The target is pseudoazurin, from Pseudomonadota; target residues are numbered along this sequence: MVFSPMVVHINPGDSVHFVATDKGHGIAQIDGMLPKGATPIAGADNVDHTIKFTKQGVYGYQCIAHYGMGMVGLIVVGKPVNEAEAKQAMNSAPFFAKNRLEKAFAQLNK
The starting binder is a nanobody, also numbered sequentially from its first residue: QVQLQESGGGLVQAGGSLRLSCAASGTDSSFDVVGWYRQAPGKERELVAGINSKYKTHYADSVKSRFTISRDNAKNTVYLQMNSLKPEDTAVYYCAAEFDDDDDELYWGQGTQVTVSS

The two are predicted to dock like this:
Amino acid sequence: MVFSPMVVHINPGDSVHFVATDKGHGIAQIDGMLPKGATPIAGADNVDHTIKFTKQGVYGYQCIAHYGMGMVGLIVVGKPVNEAEAKQAMNSAPFFAKNRLEKAFAQLNK
Amino acid sequence: QVQLQESGGGLVQAGGSLRLSCAASGTDSSFDVVGWYRQAPGKERELVAGINSKYKTHYADSVKSRFTISRDNAKNTVYLQMNSLKPEDTAVYYCAAEFDDDDDELYWGQGTQVTVSS
């Protein structure tokens, strides 16, 4: 159970299309992993979603049903202006999710 | 093909101990993160214990101090030592792992039954 690709880089004003490939994969914002003033990510299960992103920064999101098994992703819009805050928020993530988020944030710094 | 094979499950009386093993095959890569989930009838699968490549561990509150996870990278194997077993520990135990390679997949074993009788 993974989001593919796990890390997506886009420009402000671009959209991401979330494809529902399997049953039961609603999406939600990971608490604390969004830029100040940004709209939290939300999407019902079993339905494709297209979400436009305008605020720069790192958005961490999860599968509602599978967060505890590490089903997470990052969307980086322009510059990762809130990276420090987002990294701090990952400390509350379930063990497998935290491991994947650590790898995702390391990818940003390379 | 990557495969995870659990072993060491069985029937044990309350207060007893079991040691579960999970061996990986079909890959030359070491575990990145690996752990044990369990699922009792009518309940959701829950994380019991995990260990990452830096040997940091995590335990569910319900098993803390009674269970110990360890890994042997040379054998590509992870262990769960379960002491002071209680009837509420009865479940199918699943090994789950990601490997230190380009593949982000989470692999699952087929499970091993643990039954703790009063």
Every structure and every effect on binding described here was computed, and none was measured at the bench.

## Round 1: D104E

D104E, a single edit in CDR3, was predicted to leave binding about where it was. In the starting design, the backbone of D104 hydrogen-bonded to the target's R100, while its acidic side chain formed a salt bridge with the target's K103. E104 kept the backbone bond but not the modelled salt bridge. Glutamate has the same charge on a slightly longer side chain, so a small effect is plausible. The working design kept D104.

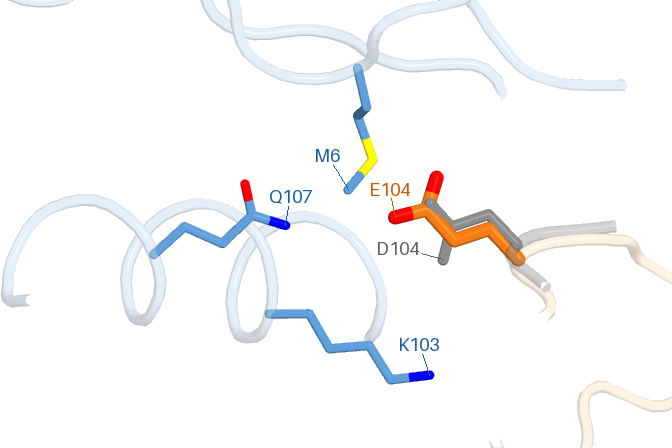
Close-up of the D104E edit, with the old side chain in gray, the new one in orange and target residues M6, K103 and Q107 in blue. Each close-up shows one of several predicted models, with close polar atoms joined by dashes; some don't hold up in repeat predictions, and the text doesn't count them.

## Round 2: G50P + I51S + A96V

G50P + I51S in CDR2, joined by A96V in CDR3, ranked worse than the working design. G50 and I51 had only grazed the target's F95, while A96 sat against F96. With the edits in place, the model could not settle on a trustworthy placement, so the new contacts can't be read. Proline stiffens the backbone, which may have disturbed CDR2, but the three edits were never separated. All were dropped.

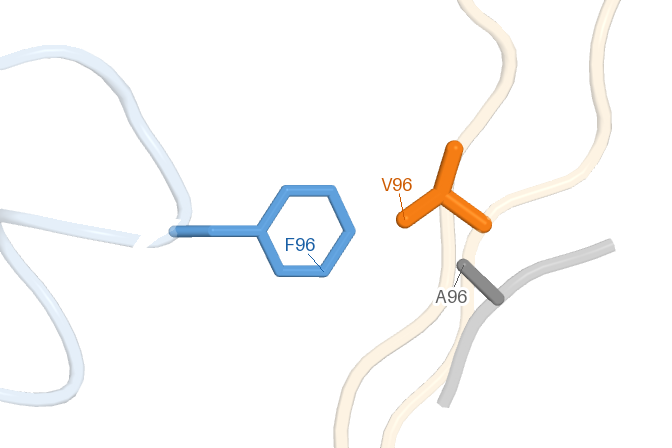
Close-up of the A96V edit beside target residue F96.

## Round 3: G35R + G50S + E98A

G35R in CDR1, G50S in CDR2 and E98A in CDR3 together came out behind in the prediction. E98 had been busy, lying against the target's R100 and forming salt bridges with both R100 and K103. G35 and G50 made only marginal contact, with F96 and F95 respectively. The altered complex had no reliable pose to compare. One possible cause is R35: a long, charged side chain replaced a glycine close to an aromatic ring. The working design was unchanged.

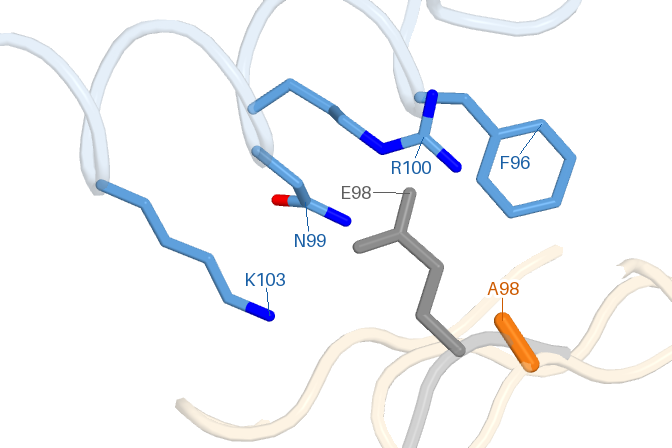
Close-up of the E98A edit, with target residues F96, N99, R100 and K103.

## Round 4: N52L + K56R

N52L + K56R, both in CDR2, was expected to hurt binding. N52 had rested against the target's F95, and K56 had only brushed the same ring. Neither replacement could be placed with confidence. Arginine keeps lysine's positive charge, so leucine was the larger chemical change, and trading a polar side chain for a greasy one may have cost something here. That remains a guess, since the edits came as a pair. Neither was carried forward.

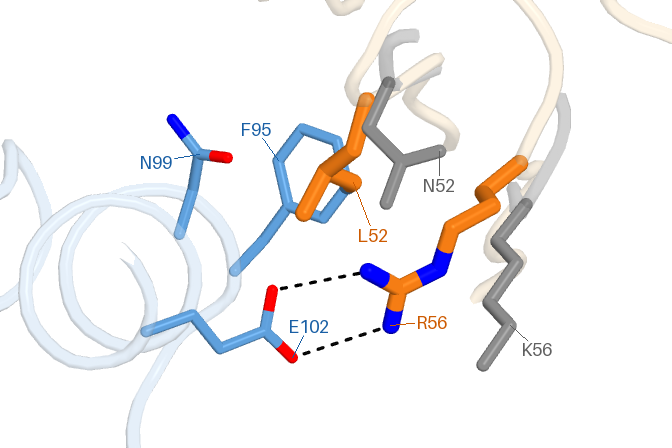
Close-up of the N52L and K56R edits, with target residues F95, N99 and E102.

## Round 5: Y55G + E98V + D104E

Y55G in CDR2, with E98V and D104E in CDR3, came out ahead in the prediction. Y55 had no steady contact with the target, and neither did G55. The large change was at 98, where glutamate's salt bridges to R100 and K103 disappeared and valine only lightly met F96 and R100. E104 again kept its backbone hydrogen bond to R100 without the salt bridge to K103. Elsewhere, the binder's D32 now lay against K103.

On paper this was a loss of contacts, so they don't explain the gain. One possibility is that valine, being uncharged and greasy, suited the neighborhood of F96 better than glutamate did. D104E had been roughly neutral alone, but Y55G and E98V were not separated. All three edits joined the working design.

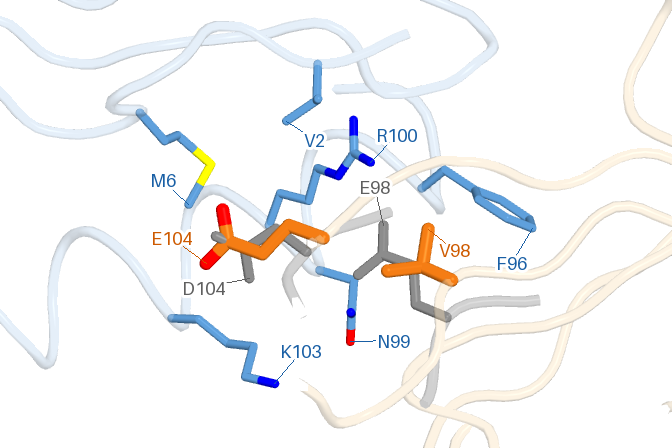
Close-up of the D104E and E98V edits, with target residues V2, M6, F96, N99, R100 and K103.

## Round 6: V34P + D103Y

V34P in CDR1 and D103Y in CDR3 were together predicted to impair binding badly. Both original residues sat at the margins: V34 just reached the target's F96, and D103 just reached V2. No dependable pose emerged for the pair. Tyrosine is far bulkier than aspartate and proline is far more rigid than valine, so either could have upset its loop. The working design stayed as it was.

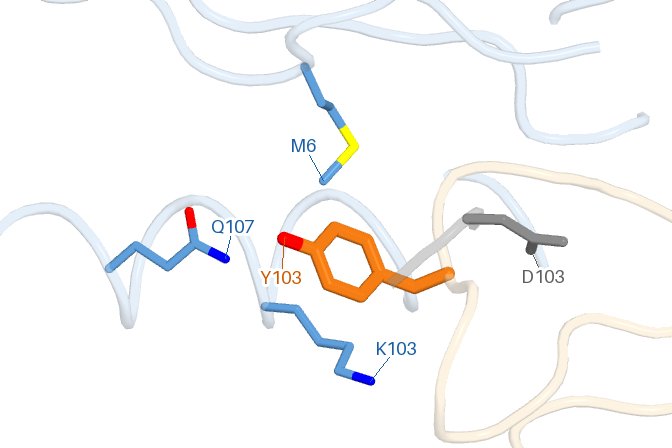
Close-up of the D103Y edit, with the variant laid onto the earlier design's pose and target residues M6, K103 and Q107 drawn.

## Round 7: V33M + N52W

V33M in CDR1 and N52W in CDR2 ranked far worse as a pair. V33 had been nestled among the target's F95, F96 and N99. N52 lay against F95 and hydrogen-bonded to N99. The prediction gave no firm position for either new side chain. Both are larger than what they replaced, tryptophan greatly so, and crowding against F95 and N99 is a reasonable suspicion. Both edits were set aside.

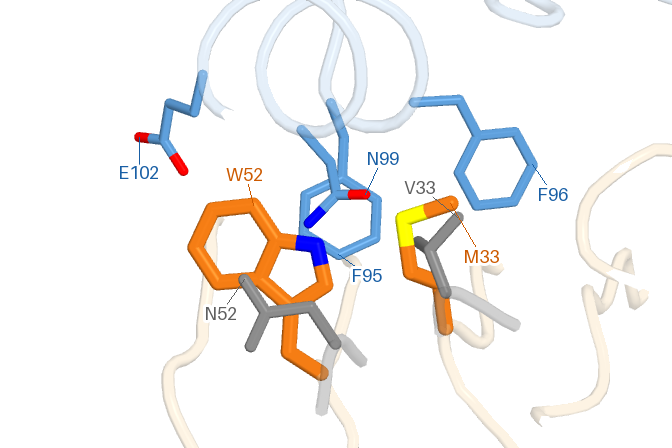
Close-up of the V33M and N52W edits, with target residues F95, F96, N99 and E102.

## Round 8: D32E + G50F

D32E in CDR1 and G50F in CDR2 were expected to hurt binding severely. D32 had a hydrogen bond to the target's N99 and a salt bridge with K103, which it also lay against. G50 merely skimmed F95. The modelled complex became too uncertain to show what replaced these contacts. Glutamate retains the negative charge, so lost charge is an unlikely cause. A bulky phenylalanine in place of glycine may have been the heavier burden, though the pair was not split. D32 and G50 stayed.

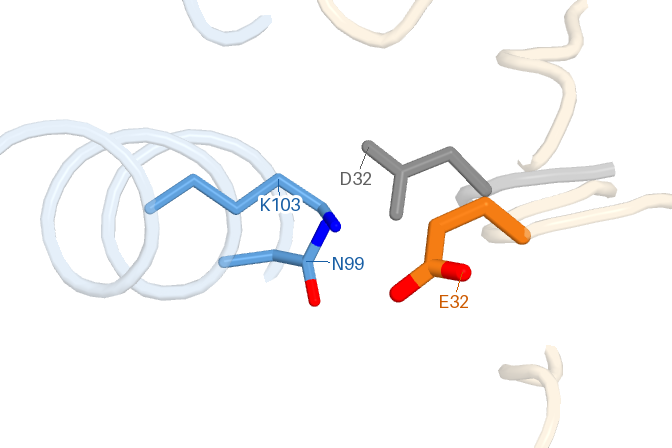
Close-up of the D32E edit, with target residues N99 and K103.

## Round 9: E104Q + L106Q

E104Q + L106Q, both in CDR3, fell far behind the working design in the prediction. The backbone of E104 hydrogen-bonded to the target's R100, and L106 was buried against M1, M69 and F96. After the edits, neither residue had a pose worth interpreting. Glutamine is polar, so at 106 it was probably a poor partner for two methionines and a phenylalanine. E104Q also removed a negative charge, and its share of the loss is unknown. Neither edit was kept.

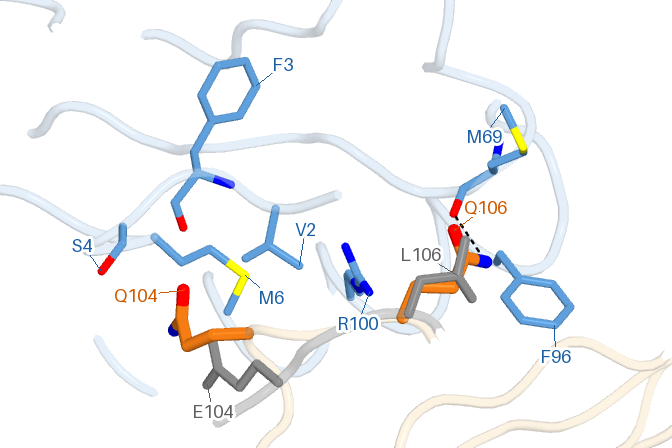
Close-up of the E104Q and L106Q edits, with target residues V2, F3, S4, M6, M69, F96 and R100.

## Round 10: G35W + K56S + H58V

G35W in CDR1, with K56S and H58V in CDR2, was predicted to weaken binding greatly. G35 had made slight contact with the target's F96, and H58 had stacked up against F95. K56 sat near K98, two positive charges close together, so K56S might have been expected to bring some relief. Any such relief did not rescue the set, whose pose was unreliable. Tryptophan is very large for a glycine's place, and crowding near F96 is a likely, though unisolated, cause. The working design was retained.

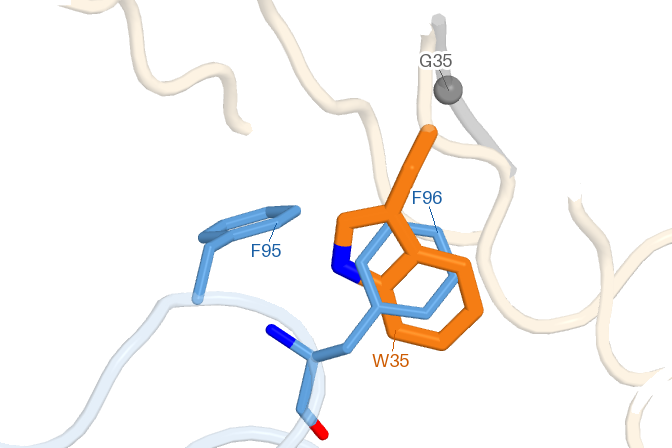
Close-up of the G35W edit, with the variant laid onto the earlier design's pose and target residues F95 and F96 drawn.

## Round 11: V34N + G50A + I51M

V34N in CDR1, together with G50A and I51M in CDR2, ranked worse than the working design. This time the new contacts could be read, and they looked much like the old ones. N34 still just met the target's F96, and M51 still just met F95. A50 now rested against both rings, where G50 had only grazed F95, and the binder's V98 gained contact with F96. D32, however, no longer lay against K103. These contacts don't clearly account for the loss. The three edits were discarded.

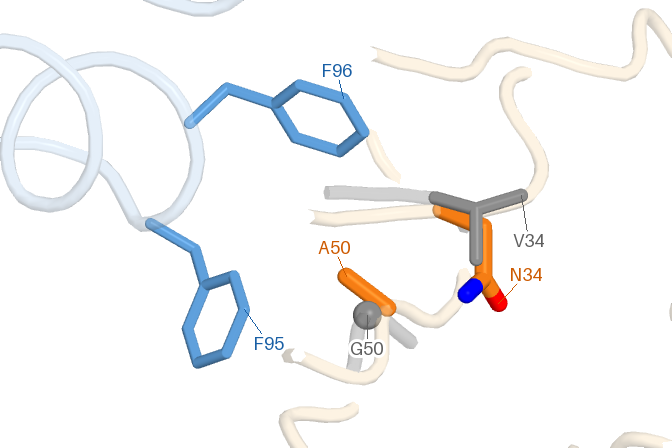
Close-up of the G50A and V34N edits, with target residues F95 and F96.

## Round 12: N52K + K56V + L106Q

N52K + K56V in CDR2, with L106Q in CDR3, came out behind in the prediction. N52 had held the target's N99 by a hydrogen bond and rested on F95, K56 had faced the like charge of K98, and L106 had covered M1, M69 and F96. None of the replacements could be located with confidence. Glutamine again put a polar group at a greasy contact, which may have contributed. With three edits at once, the blame can't be assigned. The working design went on without them.

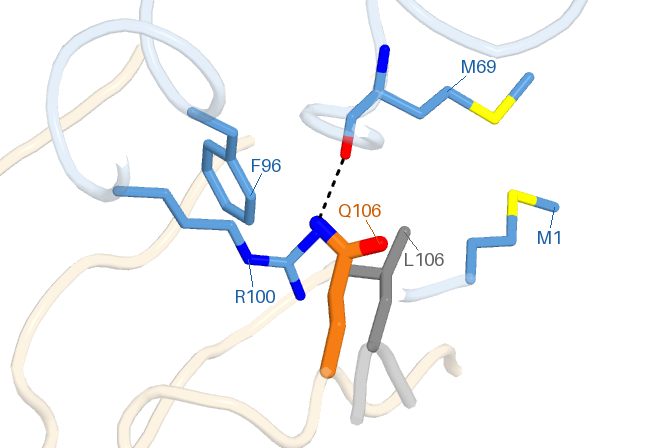
Close-up of the L106Q edit, with target residues M1, M69, F96 and R100.

## Round 13: G50R + I51V

G50R + I51V, neighbors in CDR2, were predicted to impair binding strongly. Both original residues had only light contact with the target's F95, and the edited loop had no clear resting place. Isoleucine to valine is a small trim, whereas glycine to arginine adds a long, positively charged side chain. The arginine is therefore the likelier culprit, though it was never tried alone. Neither edit entered the working design.

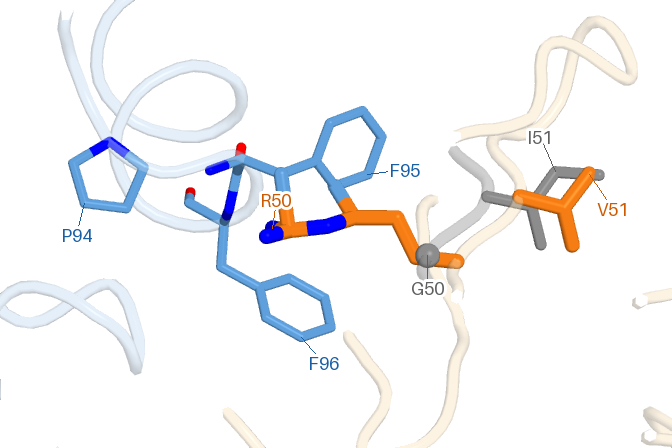
Close-up of the G50R and I51V edits, with target residues P94, F95 and F96.

## Round 14: D32N

D32N, a lone edit in CDR1, was predicted to improve binding. D32 had hydrogen-bonded to the target's N99 and formed a salt bridge with K103. N32 had neither, though it still lay against K103. Meanwhile CDR3 gained contacts: V98 settled against R100, and the backbones of F99 and D101 hydrogen-bonded to K103.

Asparagine is close to aspartate in size but uncharged. The new CDR3 contacts may have more than repaid the lost salt bridge. Because D32N was the only edit, the predicted gain belongs to it, and N32 entered the working design.

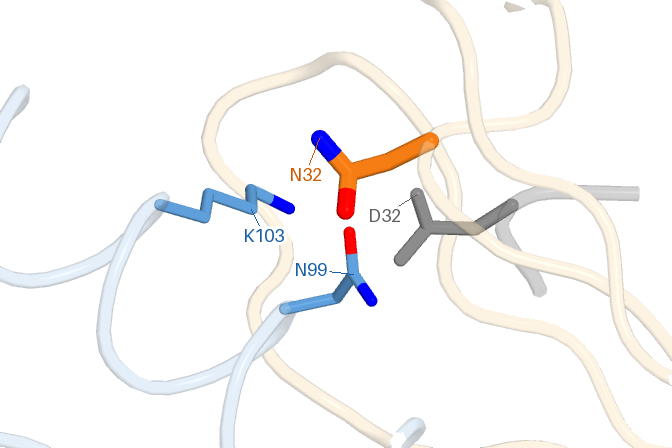
Close-up of the D32N edit, with target residues N99 and K103.

## Round 15: N32L + L106P

N32L in CDR1 and L106P in CDR3 ranked far worse together. N32 had lain along the target's K103, and L106 had pressed against F96 and R100. The pose of the edited pair was too doubtful to interpret. Proline is rigid and fills space differently from leucine, so it may have spoiled the fit at 106. Leucine at 32 also gave up asparagine's polarity, and the two effects can't be told apart. N32 and L106 remained.

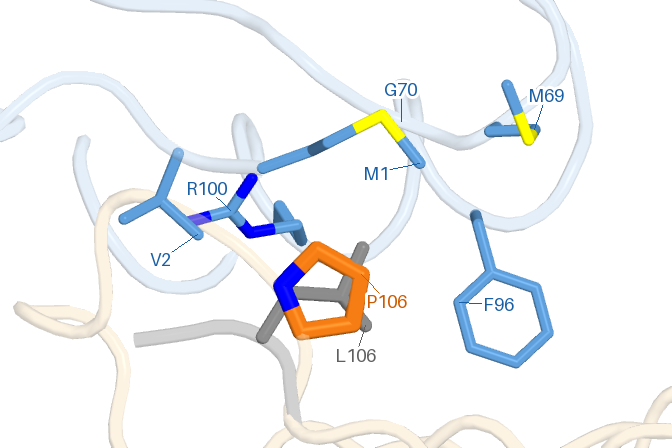
Close-up of the L106P edit, with the variant laid onto the earlier design's pose and target residues M1, V2, M69, G70, F96 and R100 drawn.

## Round 16: N52T

N52T, a single edit in CDR2, was expected to hurt binding badly. N52 hydrogen-bonded to the target's N99, and no convincing pose was found for T52. Threonine is polar too, but it lacks asparagine's amide group, so it may not have replaced that bond. With nothing else changed, the predicted loss can be laid to this edit. N52 was kept.

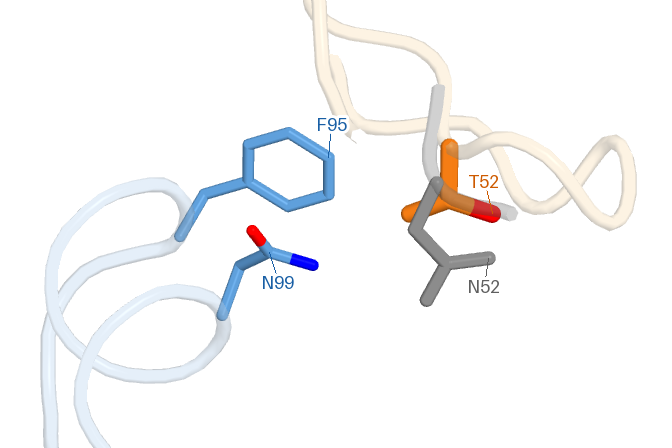
Close-up of the N52T edit, with target residues F95 and N99.

## Round 17: D103S + L106I

D103S + L106I, both in CDR3, ranked better than the working design. S103 kept the backbone hydrogen bond that D103 had made to the target's K103. At 106 the contacts shifted: leucine had met F96 and R100, while isoleucine met V2, G70 and R100. V98 took up contact with F96, and the side chain of E104 hydrogen-bonded to the backbone of M6. N32 lost its contact with K103.

Isoleucine is as greasy as leucine but differently shaped, which may have suited this pocket. The two edits were not separated, so neither gets sole credit. Both were carried forward.

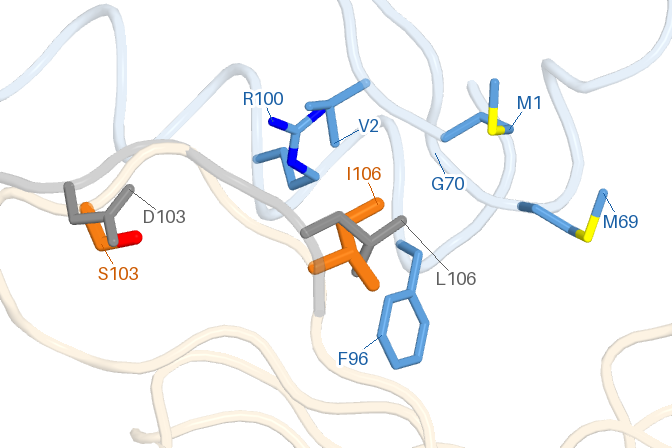
Close-up of the L106I and D103S edits, with target residues M1, V2, M69, G70, F96 and R100.

## Round 18: V33A + V34R

V33A + V34R, side by side in CDR1, were predicted to impair binding greatly. A33 still touched the target's F95, F96 and N99, as V33 had, and R34 made only slight contact with F95 and F96. E104 gained contact with P5, but N52 no longer rested against F95 and N99. K56 also moved out of range of K98's like charge. The contact changes seem too modest for so large a drop. A bulky, charged arginine in valine's place may have strained the loop. Neither edit was adopted.

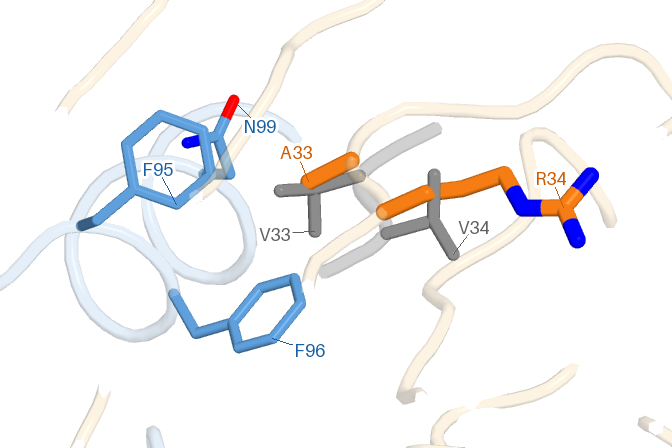
Close-up of the V33A and V34R edits, with target residues F95, F96 and N99.

## The best design

The working design after round 17 was the best overall, and it was predicted to bind far better than the starting one. It carries D32N, Y55G, E98V, D103S, D104E and L106I. Confidence in its modelled interface is moderate.

The best design's sequence: QVQLQESGGGLVQAGGSLRLSCAASGTDSSFNVVGWYRQAPGKERELVAGINSKGKTHYADSVKSRFTISRDNAKNTVYLQMNSLKPEDTAVYYCAAVFDDDSEEIYWGQGTQVTVSS

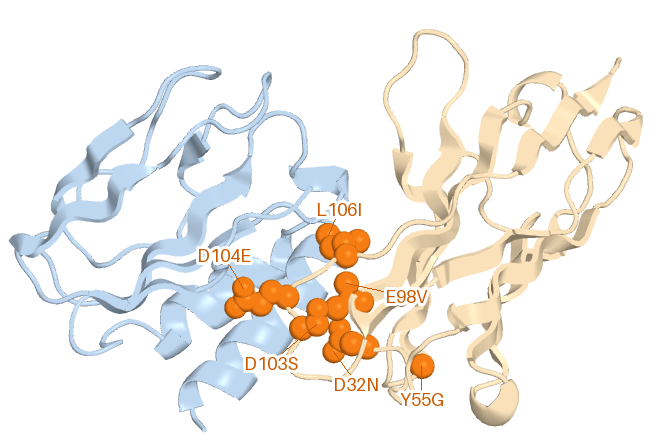
The whole final complex, with the target in pale blue, the binder in pale orange and the side chains that differ from the start shown as orange spheres.

## What this target wants from a binder

The predictions favor a binder that covers the target's F95 and F96 with small or greasy side chains and reaches N99, R100 and K103 with polar groups and its own backbone. V33 sits among F95, F96 and N99, and the sets containing methionine or alanine there both lost. N52 is the clearest requirement: threonine alone cost a great deal, and sets with leucine, tryptophan or lysine also lost. Asparagine's hydrogen bond to N99 is the likely reason.

In CDR3, position 106 favors a greasy side chain of the right shape. Isoleucine was part of a gain, while glutamine and proline appeared only in losing sets. Valine at 98 also arrived with a gain, despite giving up glutamate's salt bridges. Around K103, more negative charge was not reliably better: D32N alone helped, and D103S was part of a gain. Backbone hydrogen bonds from CDR3 now do much of the work there, along with a salt bridge from D101. E104 is worth keeping for its bonds to R100 and M6, although D104E by itself changed little.

The predictions advise against bulk at G35 and G50, where every set of edits lost, though no edit was tested alone. Even alanine at 50 gained contacts without a better ranking. V34 is similar: proline, asparagine and arginine all came in losing sets. The broader lesson is that counting contacts is not enough, since losing a salt bridge sometimes accompanied a better prediction.